# A nanobody interface on a Pectobacteriaceae NUDIX hydrolase

The binder covered a surface where a β-strand lies beside a helix on a NUDIX hydrolase from Pectobacteriaceae. This patch mixes aromatic side chains with acidic ones. All structures and outcomes below came from computed predictions, and no affinity was measured.

Target sequence: MFLFSPQDSTYTRMLCQFEFQAQQEGITRQTMAAAVVFRGGILLVRRSANDPELPGHWEIPGGGREPGDHNLLATLMRELQEETGLRLRYIRHYLGFFDYLAPTNEKVRQWNFLVDVMQEEICLNESEHDAWLIVRQASDIPEDCPISEESRFVINAAIRML

Starting nanobody, numbered sequentially along its chain: QVQLVESGGGLVQAGGSLRLSCAASGSTISRNTIGWYRQAPGKERELVAAIFSGNIWLYADSVKGRFTISRDNAKNTVYLQMNSLKPEDTAVYYCNFRVKGDPRGDDDAADYWGKGTPVTVSS

In the starting model, the binder's CDR2 loop lay across the target's strand at Phe97 to Leu101 and its helix at Glu149, Glu150 and Phe153. Each round applied changes to the running best binder and was compared with it.

## CDR2 between the strand and the helix

Round 1 introduced Gly54Ala + Asp102Gly, and the result was a large decline in predicted binding. Neither binder residue, in CDR2 and CDR3 respectively, had held a steady target contact, yet the variant could not be placed reliably. Contacts did not explain this, although exchanging glycines can alter loop shape.

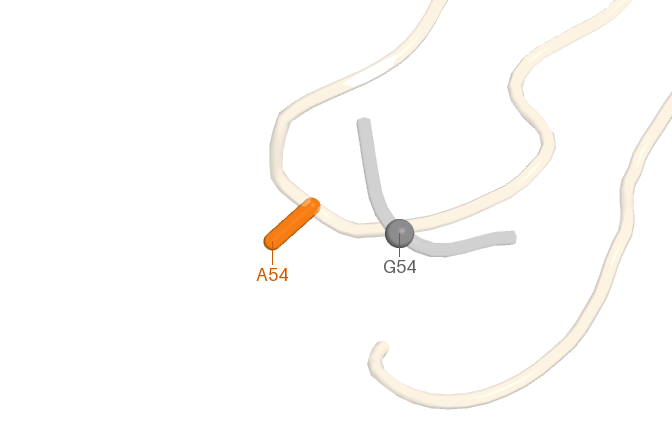
Gly54Ala, with no target residue near enough to draw; close-ups show old side chains in gray, new ones in orange and target residues in blue. These views use one predicted model apiece and draw its polar contacts as dashes; a bond that most other predictions lack is treated as absent in the text.

Under Ile56Ala + Leu58Met in round 2, predicted affinity went up, and the pair entered the running best. The smaller Ala56 gave up the target's Phe98 and Tyr100 but kept Glu150, while Met58 added target Phe97 to its packing against Phe98 and Phe153. Binder Asn55 and Trp57 gained hydrogen bonds to the strand, as Thr33 and Ser53 lost theirs to target Glu149. A closer fit along the strand may have outweighed that loss.

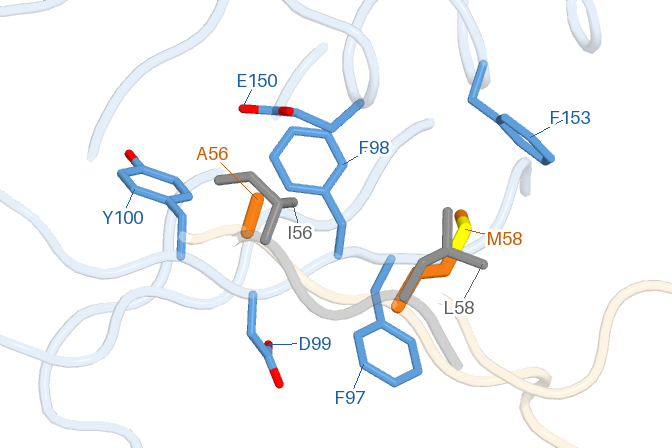
Ile56Ala + Leu58Met beside target Phe97, Phe98, Tyr100, Glu150 and Phe153.

In round 3, modelled binding under Phe52Asp + Met58Val was severely impaired, and no dependable pose emerged. Binder Phe52 had rested on the target's Glu149, Glu150 and Phe153, where aspartate would bring a negative charge to an already acidic site. The shorter valine might also have fallen short of methionine's aromatic partners.

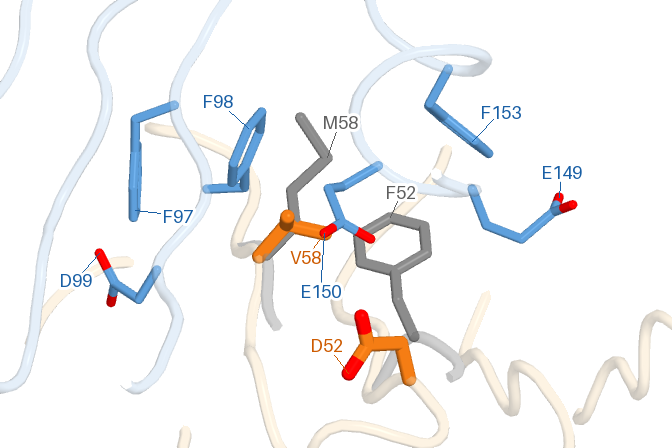
Phe52Asp + Met58Val laid onto the earlier pose, near target Phe97, Phe98, Glu149, Glu150 and Phe153.

Introducing Phe52Tyr + Asn55Phe in round 4 gave a steep decline in predicted binding, again without a settled pose. Tyrosine added a hydroxyl to the ring that had packed against the target helix. Phenylalanine added bulk where binder Asn55 had formed a backbone hydrogen bond with target Leu101. Either could have disturbed the fit.

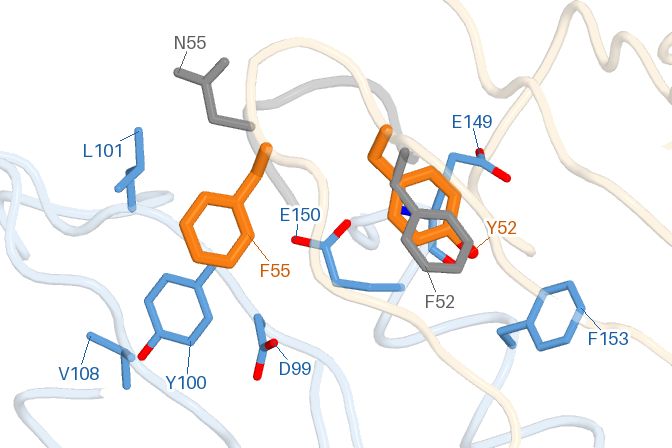
Phe52Tyr + Asn55Phe laid onto the earlier pose, near target Leu101, Glu149, Glu150 and Phe153.

## CDR2 contacts from Phe97 to Glu149 of the target

Under Tyr59Asp + Lys100Glu in round 5, predicted affinity went down sharply. Binder position 59 exchanged ring packing on target Phe97 for a like charge near target Asp99, and CDR3 position 100 lost its faint contact with target Glu149. Repulsion from the acidic surface was a plausible cause. The hydrogen bonds from binder Thr33 and Ser53 to Glu149 returned but did not compensate.

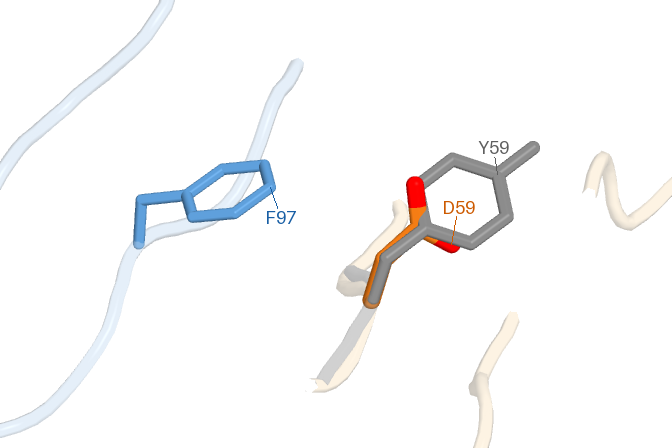
Tyr59Asp beside target Phe97.

In round 6, computed binding under Tyr59Ala + Arg98Tyr was impaired. Alanine only grazed target Phe97, and binder position 98, in CDR3, made no steady contact before or after. Binder Asn55 and Trp57 each lost a hydrogen bond to the strand, although the bonds to target Glu149 reappeared. Removing the ring at 59 may have loosened CDR2.

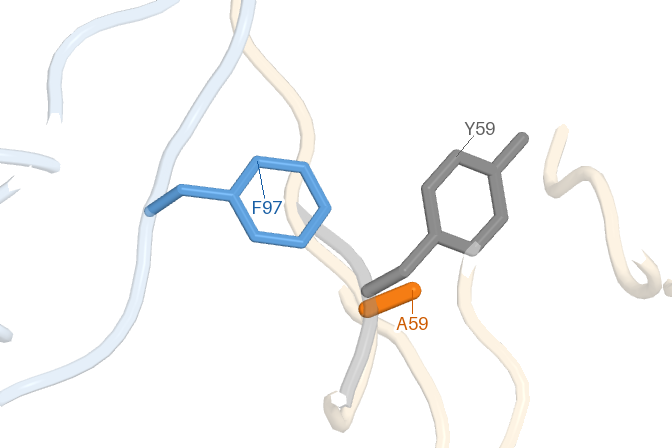
Tyr59Ala beside target Phe97.

Round 7 introduced Ser53His + Ala56Tyr, and predicted binding declined. Histidine lost the light contact that serine had made with the target's Glu149 and Glu150. Tyrosine regained target Phe98 and Tyr100, the partners of the original isoleucine, so extra packing at binder position 56 did not ensure a better design.

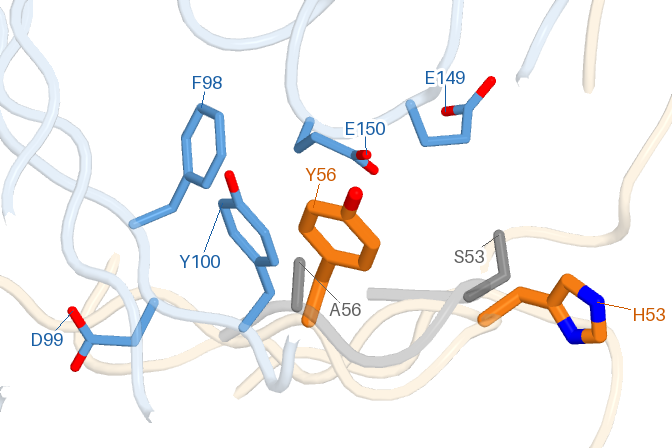
Ser53His + Ala56Tyr near target Phe98, Tyr100, Glu149 and Glu150.

Under Phe52Asp + Ser53Glu in round 8, expected affinity went far down, and the model found no reliable placement. A packing ring and a small polar residue had both become carboxylates facing the target's Glu149 and Glu150, probably creating repulsion.

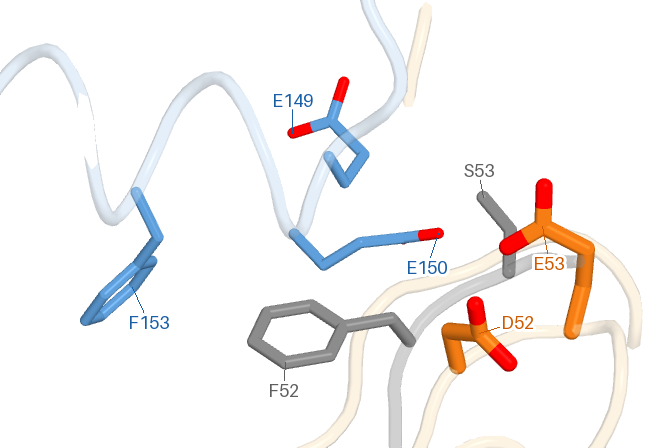
Phe52Asp + Ser53Glu laid onto the earlier pose, near target Glu149, Glu150 and Phe153.

In round 9, predicted binding under Asn55His + Tyr59Phe was roughly preserved, and the pair was not adopted. Histidine kept the backbone hydrogen bond to target Leu101 and added packing against it. Phenylalanine still lay on target Phe97, suggesting that the tyrosine hydroxyl was dispensable. Elsewhere, the bonds to target Glu149 returned, while binder Met58 and Asp61 drew away from Phe97.

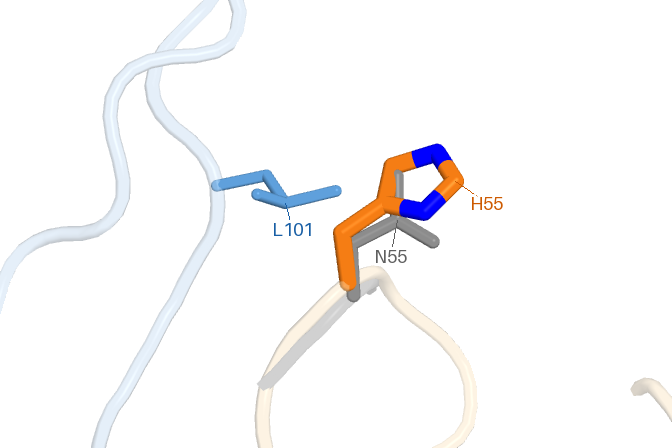
Asn55His beside target Leu101.

Introducing Phe52Asn + Ala56Tyr in round 10 brought a large decline in modelled binding and left the pose unresolved. Binder Tyr56 had been compatible with a defined pose in round 7, so the likelier cause was replacing the ring on the target helix with a small amide. Asparagine is neutral, suggesting that lost packing mattered even without repulsion.

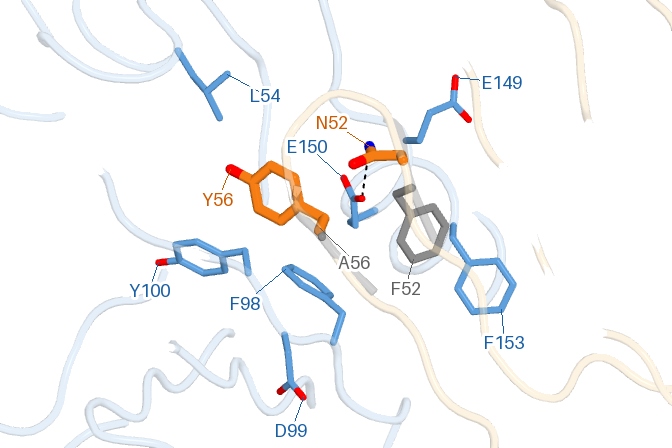
Phe52Asn + Ala56Tyr near target Phe98, Tyr100, Glu149, Glu150 and Phe153.

Under Phe52Tyr + Asn55Ala in round 11, predicted affinity fell steeply, with no trustworthy pose. Alanine could in principle have kept the backbone bond to target Leu101. Since round 4 gave the same result with a large residue at binder position 55, the shared Tyr52 hydroxyl was the simpler explanation, though it was never tested alone.

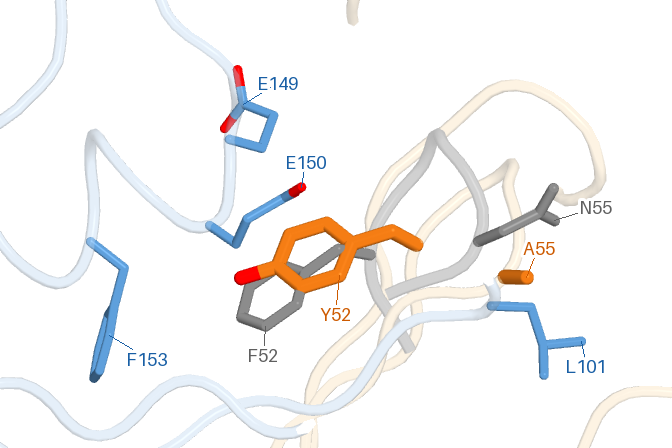
Phe52Tyr + Asn55Ala laid onto the earlier pose, near target Leu101, Glu149, Glu150 and Phe153.

## CDR3 and the neighbouring loop contacts

In round 12, predicted binding under Gly105Tyr + Asp111Ser was greatly improved, and this variant became the running best. Neither CDR3 position had held a steady contact, but Tyr105 now packed against the target's Arg152 and Phe153, both natural partners for an aromatic ring. Binder Thr33 and Ser53 again bonded to target Glu149, and Thr33 also reached Phe153. Ser111 remained out of contact, but removing its charge could have contributed.

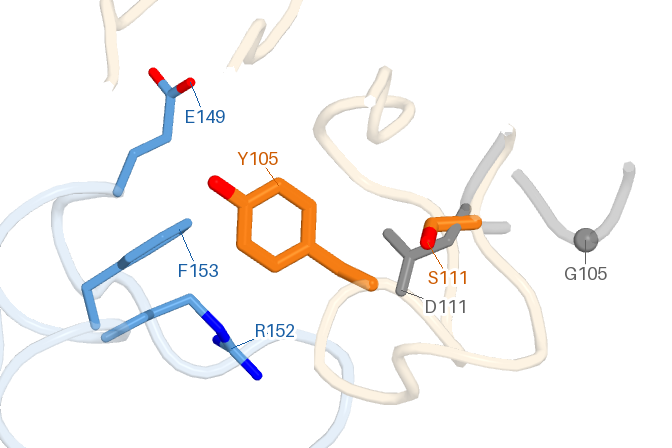
Gly105Tyr + Asp111Ser with the old binder laid onto the new pose, near target Glu149, Arg152 and Phe153.

Round 13 introduced Trp57Arg + Pro103Lys and produced a decline in predicted binding. Arginine kept the backbone pairing with target Asp99, but lost tryptophan's other hydrogen bond to it and its packing on the target's Asp99, Tyr100, Leu101 and Lys107. Lysine lost proline's marginal contact with target Glu143, and binder Thr33 left the helix. Positive charge apparently could not replace the broad indole ring.

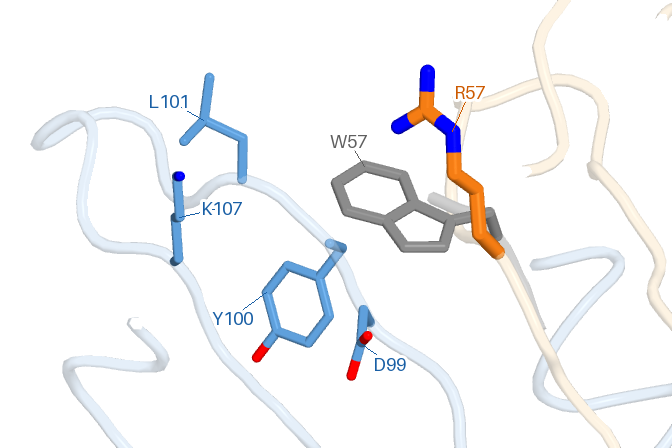
Trp57Arg beside target Asp99, Tyr100, Leu101 and Lys107.

Under Ser53Thr + Tyr59Pro in round 14, computed affinity went down markedly. Threonine packed against target Glu149 without serine's hydrogen bonds. Proline still touched target Phe97, but the pose shifted, and binder Leu47 and Asn55 lost their packing on target Phe153 and Leu101, respectively. Threonine's branch or proline's rigid backbone may have distorted CDR2.

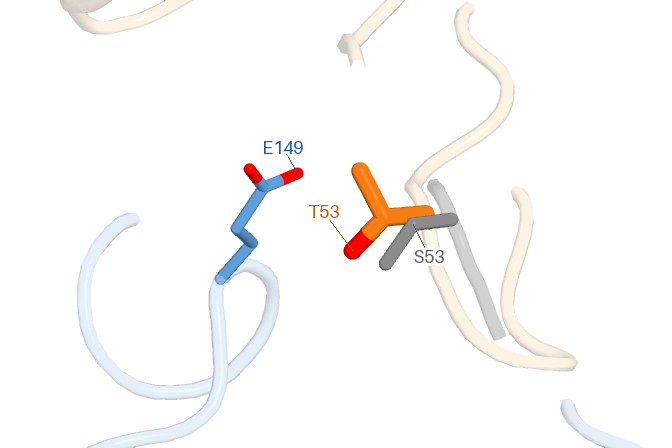
Ser53Thr beside target Glu149.

In round 15, modelled binding under Thr33Ser + Arg98Pro was impaired. Serine, in CDR1, bonded to target Glu149 through a backbone hydrogen bond but lost threonine's packing on target Phe153, which binder Arg98 had by then also reached. Proline made no steady contact. Although binder Val99 moved onto Phe153, Tyr105 lost both its partners, suggesting that CDR3 had rearranged.

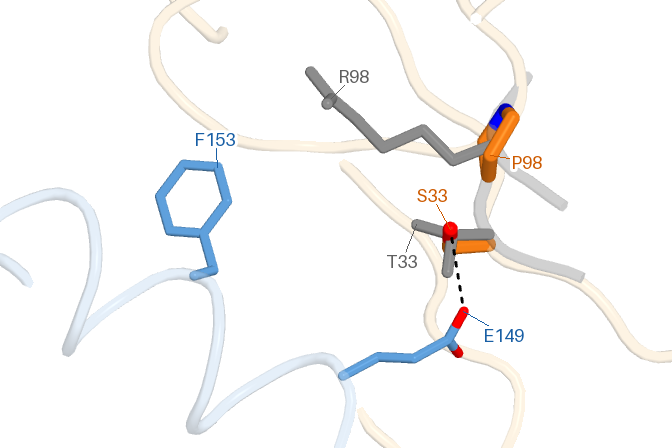
Thr33Ser + Arg98Pro near target Glu149 and Phe153.

Introducing Ser53Gly + Arg98Phe in round 16 led to a large decline in predicted binding. Glycine lost serine's hydrogen bonds and only brushed target Glu149. Phenylalanine, despite being aromatic, did not inherit arginine's contact with target Phe153. Binder Thr33, Asn55 and Ala56 also lost packing, consistent with a generally looser fit.

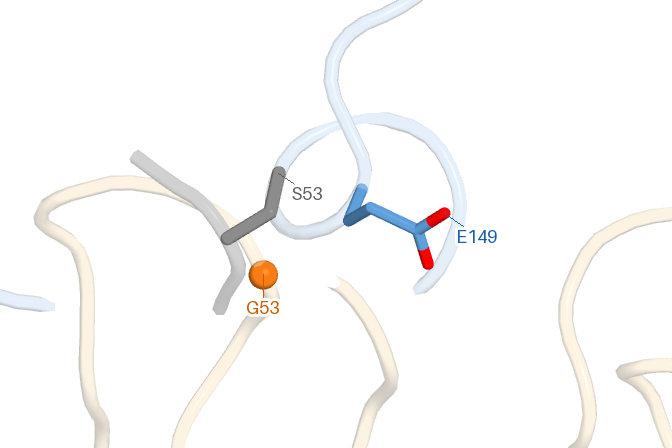
Ser53Gly beside target Glu149.

Under Phe52Tyr + Ser53Asn in round 17, expected affinity dropped sharply, and no pose could be assigned with confidence. Asparagine might have been too long to reproduce serine's bonds to target Glu149. However, the result matched both earlier Tyr52 variants, again implicating the added hydroxyl beside the target helix.

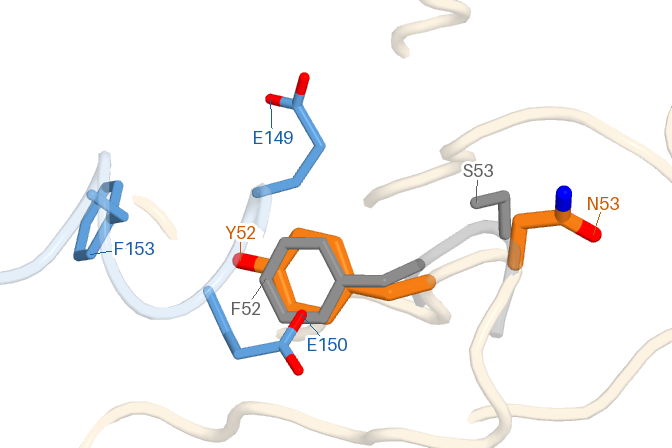
Phe52Tyr + Ser53Asn laid onto the earlier pose, near target Glu149, Glu150 and Phe153.

In round 18, predicted binding under Arg98Lys + Asp106Leu was severely impaired. Binder Asp106 had formed a salt bridge with target Arg152 and a hydrogen bond with target Asn156; leucine can form neither and made no steady contact. Lysine kept arginine's charge but lost target Phe153, perhaps because it lacks the flat guanidinium group.

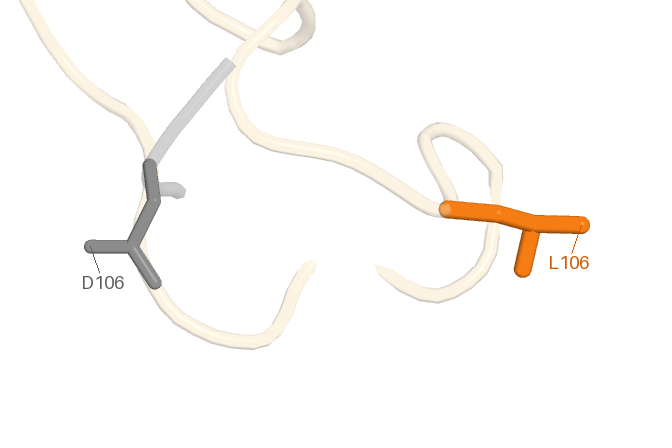
Asp106Leu with the old binder laid onto the new pose and no target residue near enough to draw.

## The assembled interface

The best design was that of round 12, carrying Ile56Ala + Leu58Met + Gly105Tyr + Asp111Ser. Its predicted binding was far better than that of the start, and its interface was modelled with confidence.

Final sequence: QVQLVESGGGLVQAGGSLRLSCAASGSTISRNTIGWYRQAPGKERELVAAIFSGNAWMYADSVKGRFTISRDNAKNTVYLQMNSLKPEDTAVYYCNFRVKGDPRYDDDAASYWGKGTPVTVSS

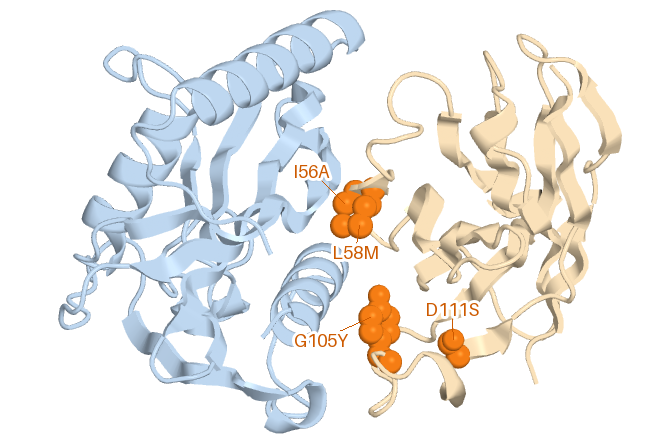
The final complex, with the target in pale blue, the binder in pale orange and side chains that differ from the start as orange spheres.

Because changes came in pairs, preferences at single positions remained inferences. Along the target's strand, the predictions favored backbone pairing from binder positions 55 and 57, a broad tryptophan at 57, and an aromatic ring at 59 against target Phe97. They also favored a small residue at binder position 56 combined with a flexible hydrophobic one at 58.

On the helix, they favored surrounding target Phe153 with the binder's Thr33, Leu47, Phe52, Met58, Arg98 and Tyr105. Target Glu149 was best served by the small hydroxyl-bearing residues at binder positions 33 and 53, and target Arg152 by a ring at 105 and a carboxylate at 106.

The predictions argued against new acidic residues facing the target's Asp99, Glu149 or Glu150, and against proline at binder positions 59 and 98. Every variant that replaced binder Ser53 or Arg98 fared worse, and every one that replaced Phe52, even with tyrosine, lacked a reliable pose.